Designing a nanobody against a Sphaerisporangium MerR-type protein

The target is an HTH merR-type domain-containing protein from Sphaerisporangium, possibly a single domain of it: MTRGAKAVVEATGVPRTTLMRWVEEGLLQPRPRGRGTPQEWPAAEVAIAVLLARLVAAGMHTAPAAAVARTVVAFGLDEVELGQGLTLKIAPPPI

The starting binder is a 121-residue nanobody: QVQLQESGGGVVGPGGSLRLACAFSGRISGILIKAWFRQTPGEERDFVAAIDELTGFTSYGDFVEGRFTITRDNAKNTVNLQMNFLKPEDTADYYCAAYVWDDDGDGYTYWGQGTQVTVSS

Structure prediction before any mutation:
Amino acid sequence: MTRGAKAVVEATGVPRTTLMRWVEEGLLQPRPRGRGTPQEWPAAEVAIAVLLARLVAAGMHTAPAAAVARTVVAFGLDEVELGQGLTLKIAPPPI
Amino acid sequence: QVQLQESGGGVVGPGGSLRLACAFSGRISGILIKAWFRQTPGEERDFVAAIDELTGFTSYGDFVEGRFTITRDNAKNTVNLQMNFLKPEDTADYYCAAYVWDDDGDGYTYWGQGTQVTVSS
Repeated sequence: MTRGAKAVVEATGVPRTTLMRWVEEGLLQPRPRGRGTPQEWPAAEVAIAVLLARLVAAGMHTAPAAAVARTVVAFGLDEVELGQGLTLKIAPPPI
Repeated sequence: QVQLQESGGGVVGPGGSLRLACAFSGRISGILIKAWFRQTPGEERDFVAAIDELTGFTSYGDFVEGRFTITRDNAKNTVNLQMNFLKPEDTADYYCAAYVWDDDGDGYTYWGQGTQVTVSS
């Protein structure tokens, strides 16, 4: 199942312009469509976008946040080591 | 259609080092993440390390404790795992993995066949 950009803006809680900047920078990869065609977001990419937004809101720089978000979602992780003896633990979002 | 082949496994004493390699072939243009996992018999696979292809950012499992380093060589389409200060508990089958975005817009994980690492006292 895929979602449109409006649903992703709502799910992430970030402005549409921020979401589109992340797509333009290659940090998020919705399905490509021609100009004027609505974007389609696979469920995995929506989950990555939501986690990226959570990490940025917690103060993480955007590029490392995107890498962590993709790795966590891709492999179903609940924690990763950030270095410096620090471990990030990812709680599932509230239902 | 991504093929993954590991190499570099073997037997080493405690405190020793090994370097694992994973060669990627096939439709490699869609690979977004290259990773290593390990598995002991009767247990689930444990995350060891990953590198994000876009950013080069690396992540590790917490048991690694700075002893392993993931690196990539995009000219050779490989990813490597340098393993230092090996302990008996690092004994496992080590698998490389790739998270791939395909043209249908779905992400898929592909796994190698594994390479055995044995740390014996």

The site centres on a helical stretch of the target from A63 to F75, flanked by a strand carrying E81 and a loop carrying R31. In the starting model, the binder's CDR1, CDR2 and framework cover the helix, its Y60 makes a backbone hydrogen bond with the strand, and its CDR3 reaches both F75 and R31.

Every structure and binding outcome here is a computational prediction, not a measurement. Numbering is sequential along each chain. Mutations are always in the binder, and each candidate is built from and compared with the reference, the best design so far.

Q: What does D104→S in CDR3 do to binding?

A: Predicted binding is essentially unchanged, and the reference stays. The aspartate's backbone hydrogen bond to target R31 gives way to a glancing contact, and binder T109 comes off target F75. Neither interaction seems critical.

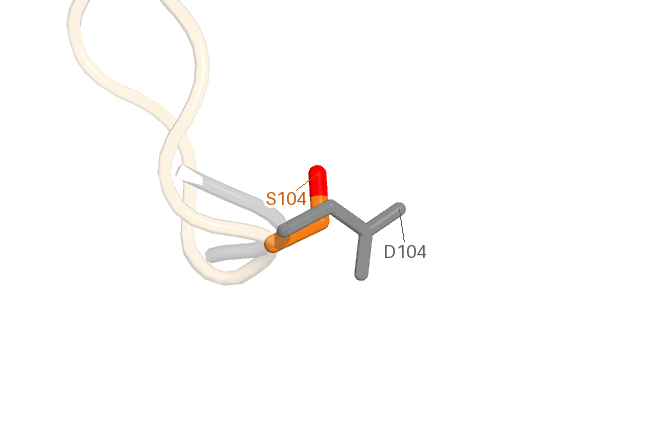
Close-up of D104→S, with no target residue near enough to draw; in the close-ups, old side chains are gray, new ones orange and target residues blue. Each close-up shows one of several predicted models, with close polar atoms joined by dashes; the text goes by what most predictions agree on, which may be fewer bonds.

Q: Is the D52→M candidate at least as good as the reference?

A: No, it is predicted to fall far short. In CDR2, D52 rests against target A67. With methionine the binder has no reliable modelled placement, so there are no new contacts to read. A longer, uncharged side chain may fit poorly so near the helix.

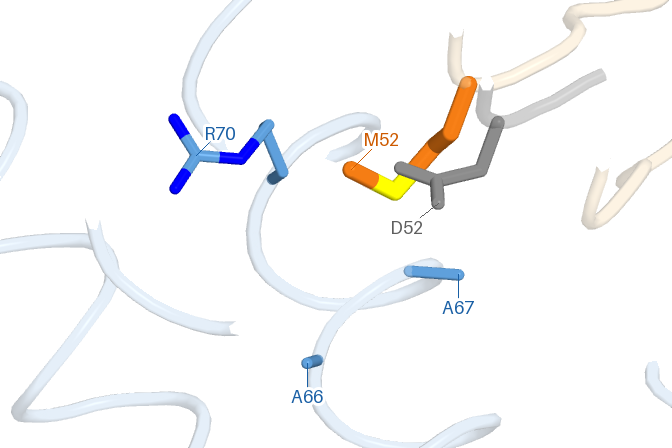
D52→M with target A66, A67 and R70.

Q: Could L32→A, F57→W and Y99→L together give a tighter hold?

A: No, the predicted hold is looser. In CDR1, alanine gives up most of leucine's contact with target R70, although binder W101 now lies against that arginine. W57 in CDR2 still covers target P64, A67 and V68, and L99 in CDR3 still meets A74. The shortened side chain at 32 is a plausible cause, but no mutation is isolated.

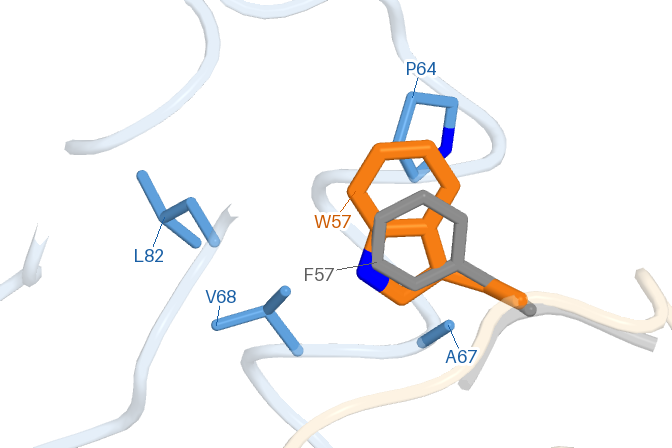
F57→W with target P64, A67, V68 and L82.

Q: How do W101→R, D104→R and T109→V, all in CDR3, affect binding?

A: They enhance predicted binding, and this candidate becomes the reference. W101 only grazes target Q29 and R31, whereas R101 hydrogen-bonds to Q29. V109 keeps threonine's contact with target F75 using a fully nonpolar side chain. R104 trades a backbone hydrogen bond for a positive charge near target R31, normally unfavorable. The gain belongs to the set, though a polar partner for Q29 is an appealing explanation.

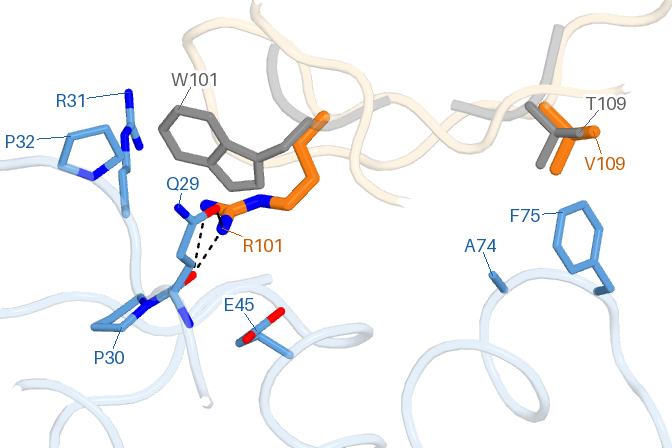
W101→R and T109→V with target residues including Q29, R31, E45 and F75.

Q: Does S59→K in CDR2 meet the standard of this reference?

A: No, its predicted binding is much weaker. Serine lightly brushes target V68 and T71, while lysine presses against V68 and V80. Binder R101 gains a hydrogen bond to the target's P30 backbone, but framework F47 loses target T71. A charge between two valines is probably costly and may disturb the neighboring packing.

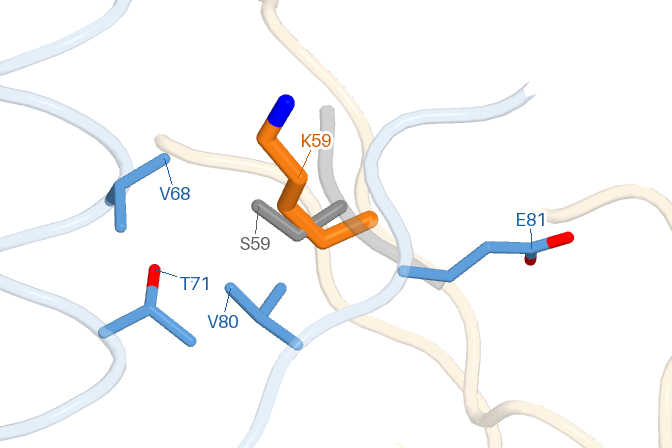
S59→K with target V68, T71, V80 and E81.

Q: Could D52→N, R101→F and R104→L tighten the grip?

A: No, the modelled grip is far looser. In the reference, D52 now forms a salt bridge with target R70; asparagine keeps only the A67 contact. F101 lies against target Q29 and R70 but gives up the hydrogen bond. L104 removes the like-charge pairing and only skims target R31 and P32. Losing polar interactions may explain the drop, but the blame cannot be divided.

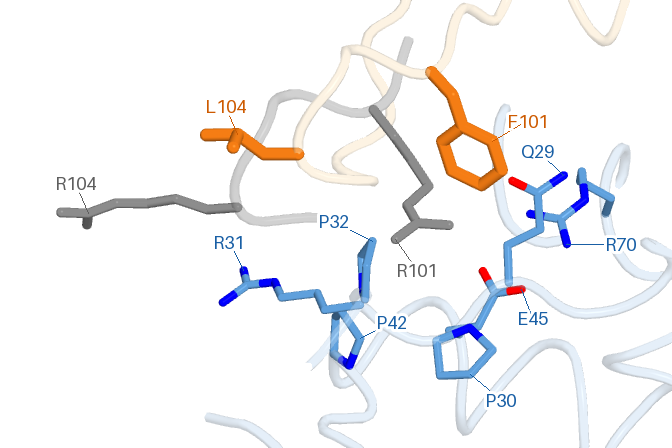
R101→F and R104→L with target residues including Q29, R31, P32 and R70.

Q: What effect does L54→R in CDR2 have?

A: It leaves predicted binding about the same and is not kept. Leucine sits against target Q29 and R70; arginine instead lies on G26 and hydrogen-bonds to the backbone of E25 and G26. Binder S59 gains target V80. Binder R104 moves away from target R31, but binder R101 nears target R70, so the gains and losses may cancel.

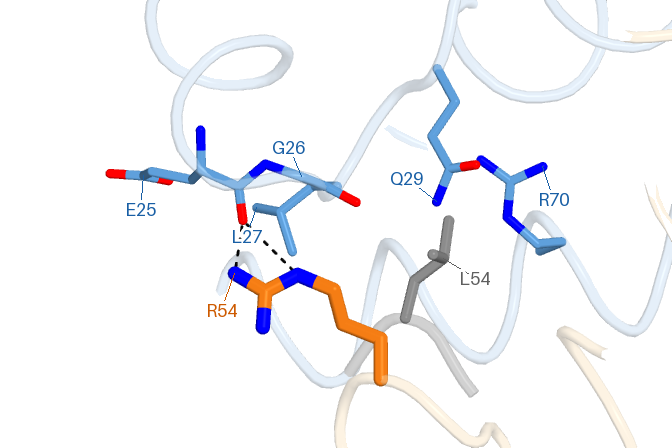
L54→R with target E25, G26, L27, Q29 and R70.

Q: Does A50→Y in CDR2 match or beat the reference?

A: No, it is predicted to fall short. Alanine scarcely reaches target T71, while tyrosine covers A67 and T71. Binder A97 and Y99 gain target F75, and binder S59 hydrogen-bonds to the target's E81 backbone, but framework F47 loses T71. Despite the added contacts, the ring probably crowds the helix.

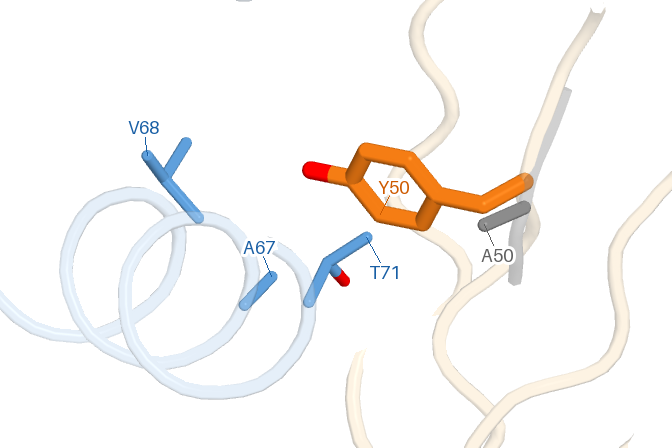
A50→Y with target A67, V68 and T71.

Q: Might F57→L hold the target more tightly?

A: No, a looser hold is expected. Phenylalanine lies on target A63 and P64, and leucine keeps both while adding A67. The contacts alone do not explain the loss; a flat ring may simply cover this nonpolar surface better.

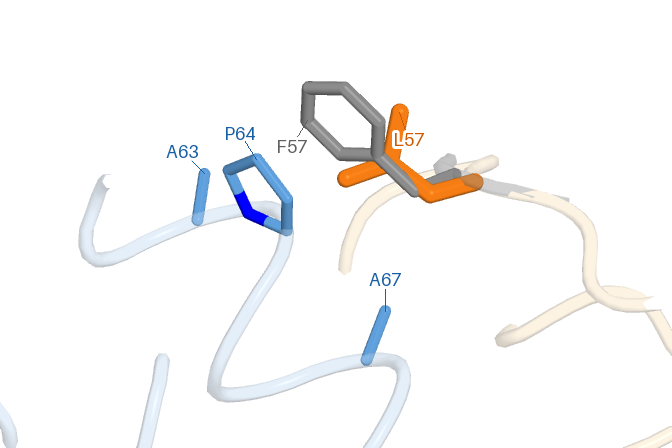
F57→L with target A63, P64 and A67.

Q: What does A50→R do to binding?

A: It greatly impairs predicted binding. Where alanine hardly meets the target, arginine presses on A67 and T71 and hydrogen-bonds to T71. Binder A97 gains target F75, while binder R101 approaches the like-charged target R70. Taken with the tyrosine result, this suggests little room at position 50, with a buried charge perhaps adding to the cost.

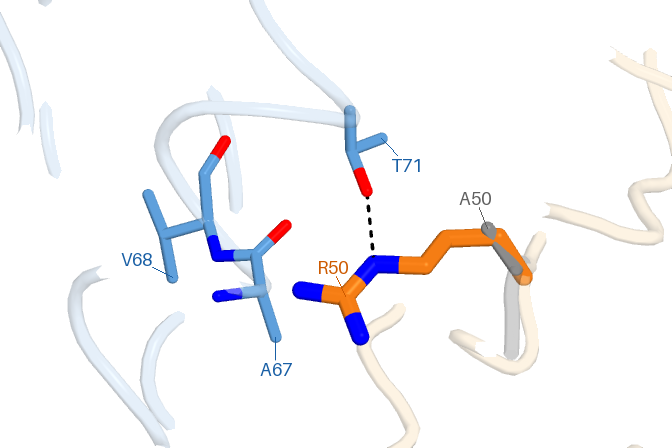
A50→R with target A67, V68 and T71.

Q: Does I33→V in CDR1 clear the bar set by the reference?

A: Yes, it surpasses it in the prediction and becomes the reference. Isoleucine touches target R70, T71 and F75. Valine, one carbon smaller, keeps R70 and F75 but releases T71, and binder A97 now reaches F75. The trim may let the binder settle more closely around that ring.

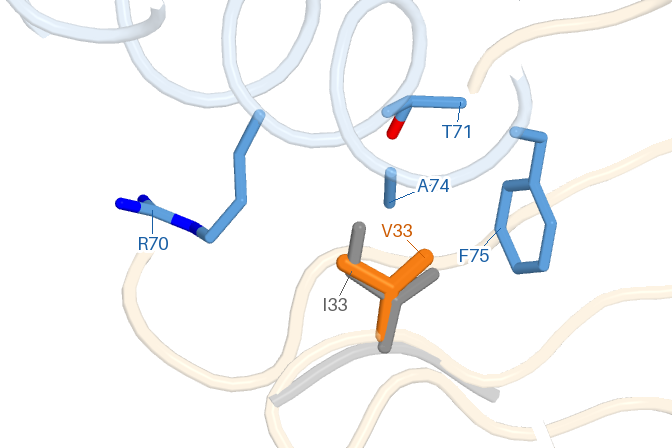
I33→V with target R70, T71, A74 and F75.

Q: Could D52→W give a firmer hold?

A: No, the predicted hold is much looser. Tryptophan spreads over target L27, A66, A67 and R70 but cannot make aspartate's salt bridge. Binder L54 loses target Q29 and R70, and binder T55 loses A63, although F57 gains A67. Binder R101 also nears target R70. As with methionine, bulk and lost charge probably suit this position poorly.

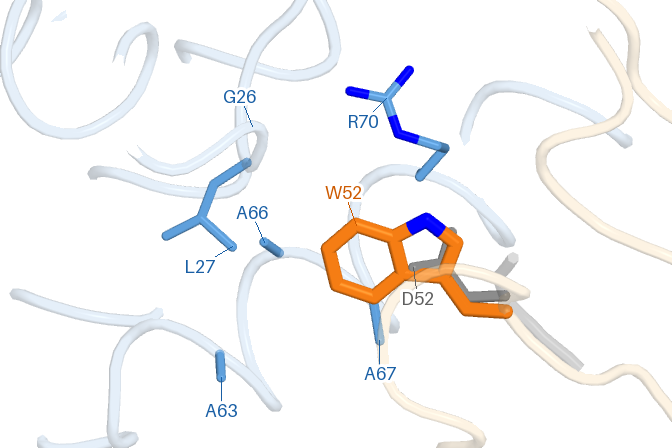
D52→W with target residues including L27, A66, A67 and R70.

Q: How does V109→G affect binding?

A: Predicted binding stays about level, and valine is retained. Glycine gives up the contact with target F75. CDR2 also rearranges: L54 moves from target Q29 and R70 to G26 and L27, F57 gains A67, and D52 loses its salt bridge. Neither that bridge nor the valine appears indispensable.

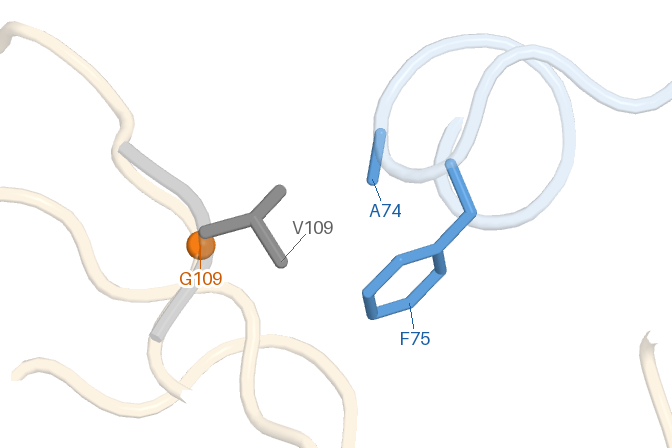
V109→G with target A74 and F75.

Q: With V33 in place, is L54→R at least as good as the reference?

A: Yes, it is predicted to match it, though it does not replace it. Arginine again trades leucine's contacts with target Q29 and R70 for G26 and a hydrogen bond to the E25 backbone. Binder F57 swaps target A63 for A67, and the salt bridge of binder D52 lapses. Position 54 seems to accept either chemistry.

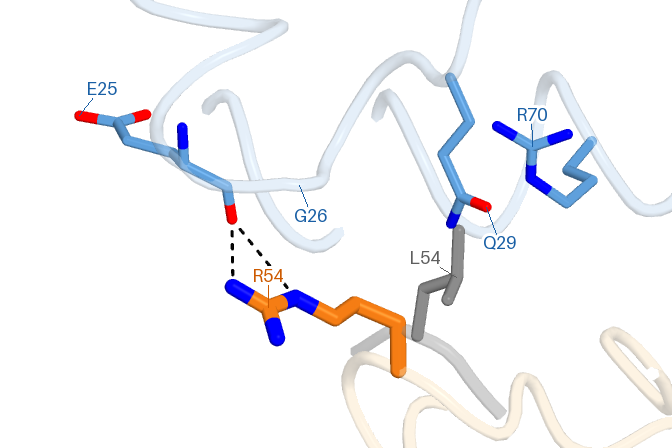
L54→R in the V33 background, with target E25, G26, Q29 and R70.

Q: Could R101→K strengthen the hold?

A: Yes, the predicted hold is tighter, making this the new reference. In the V33 design, R101 hydrogen-bonds to the target's Q29 backbone and forms a salt bridge with E45; lysine keeps both. Nearby, binder L32 gains target Q29 as L54 shifts from it onto G26 and L27. Binder F57 loses target A63, and Y99 loses R70. The cause is unclear, but lysine's smaller tip may fit more easily.

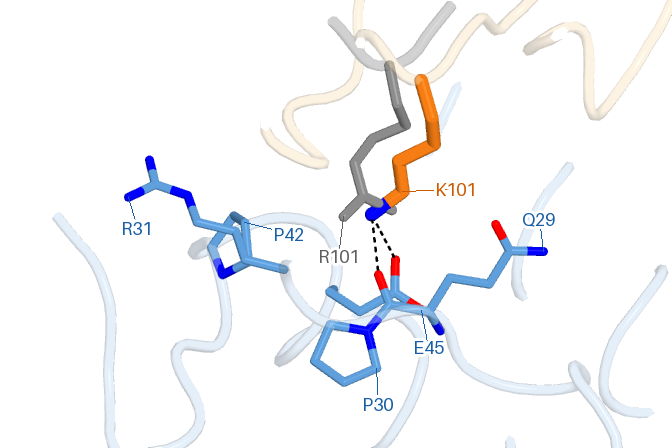
R101→K with target Q29, P30, R31, P42 and E45.

Q: What does G56→E in CDR2 do?

A: It makes little difference to predicted binding and is not carried forward. Neither residue has a lasting contact with the target, so the added charge probably faces solvent.

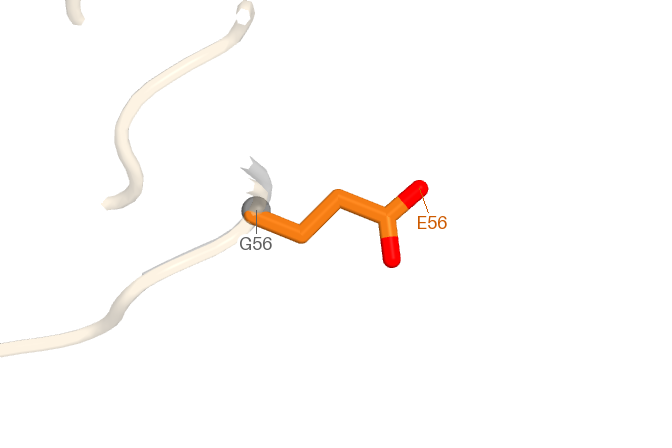
G56→E, with no target residue near enough to draw.

Q: Does a candidate with L32→I, Y99→K and G105→R measure up to the reference?

A: No, it falls far short in the prediction, with no dependable bound arrangement. In the reference, L32 lies on target Q29 and R70, Y99 lies on A74, and G105 in CDR3 skims Q29, R31, P32 and P42. Added positive charge near the target's arginines could be responsible, as could altered loop shapes, but these effects cannot be separated.

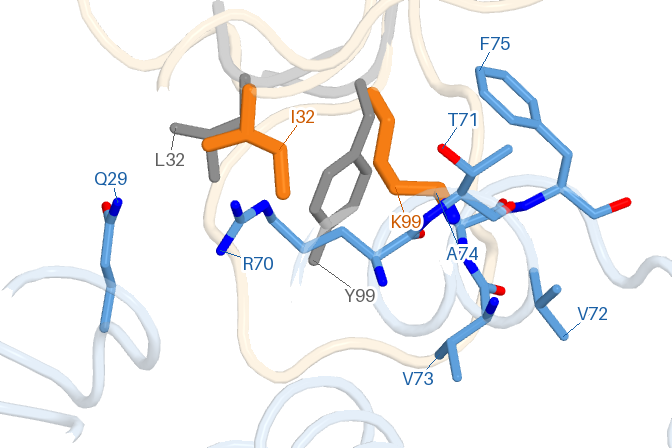
Y99→K and L32→I laid onto the reference pose, with target residues including Q29, R70, A74 and F75.

Q: Could A98→F in CDR3 give a tighter hold?

A: No, the computed hold is looser. Alanine just grazes target F75, and phenylalanine finds no stable target contact. Binder V33 gains target T71, Y99 gains F75, and R104 leaves R31. These changes do not explain the loss; the ring may strain the base of CDR3.

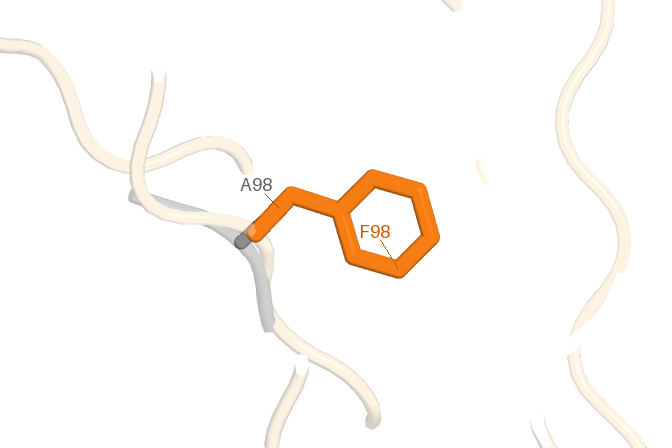
A98→F, with no target residue near enough to draw.

The best design overall carries I33→V, W101→K, D104→R and T109→V. It has a confidently modelled interface and is predicted to bind far better than the start: QVQLQESGGGVVGPGGSLRLACAFSGRISGILVKAWFRQTPGEERDFVAAIDELTGFTSYGDFVEGRFTITRDNAKNTVNLQMNFLKPEDTADYYCAAYVKDDRGDGYVYWGQGTQVTVSS

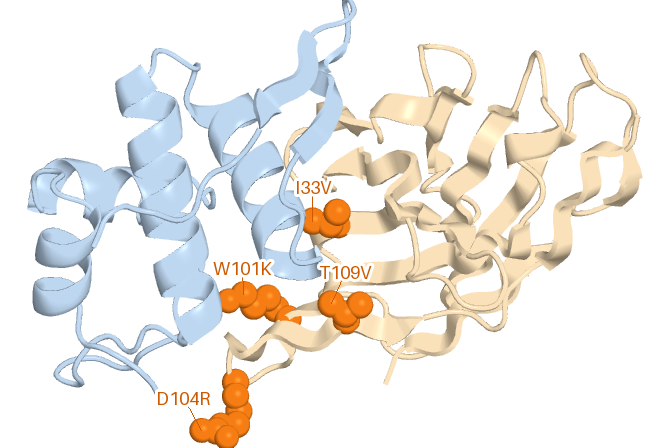
The final complex, with the target pale blue, the binder pale orange and side chains that differ from the start as orange spheres.

The predictions favor a close nonpolar fit over the target's helix. Binder V33, A35, F37, A97 and V109 surround target F75, with valine preferred to isoleucine at 33 and the side chain at 109 dispensable. Binder F47 covers target T71, L77 and V80, and Y99 meets A74. Binder F57 covers target P64, A67, V68 and L82, where its ring does better than leucine.

Around that core, the models favor lysine at binder 101 for the target's Q29 backbone and E45, and a compact aspartate at 52 beside target A67 and R70. Binder L32 against target R70, D106 paired with target R31, and the backbone bond from binder Y60 to target E81 also persist, though none is tested alone. Binder positions 54, 56 and 104 appear more tolerant.

The predictions disfavor bulky side chains at binder 50, 52 and 98, and lysine at 59. Against this target, extra contacts often accompany weaker predicted binding, while two small trims, to V33 and K101, each improve it.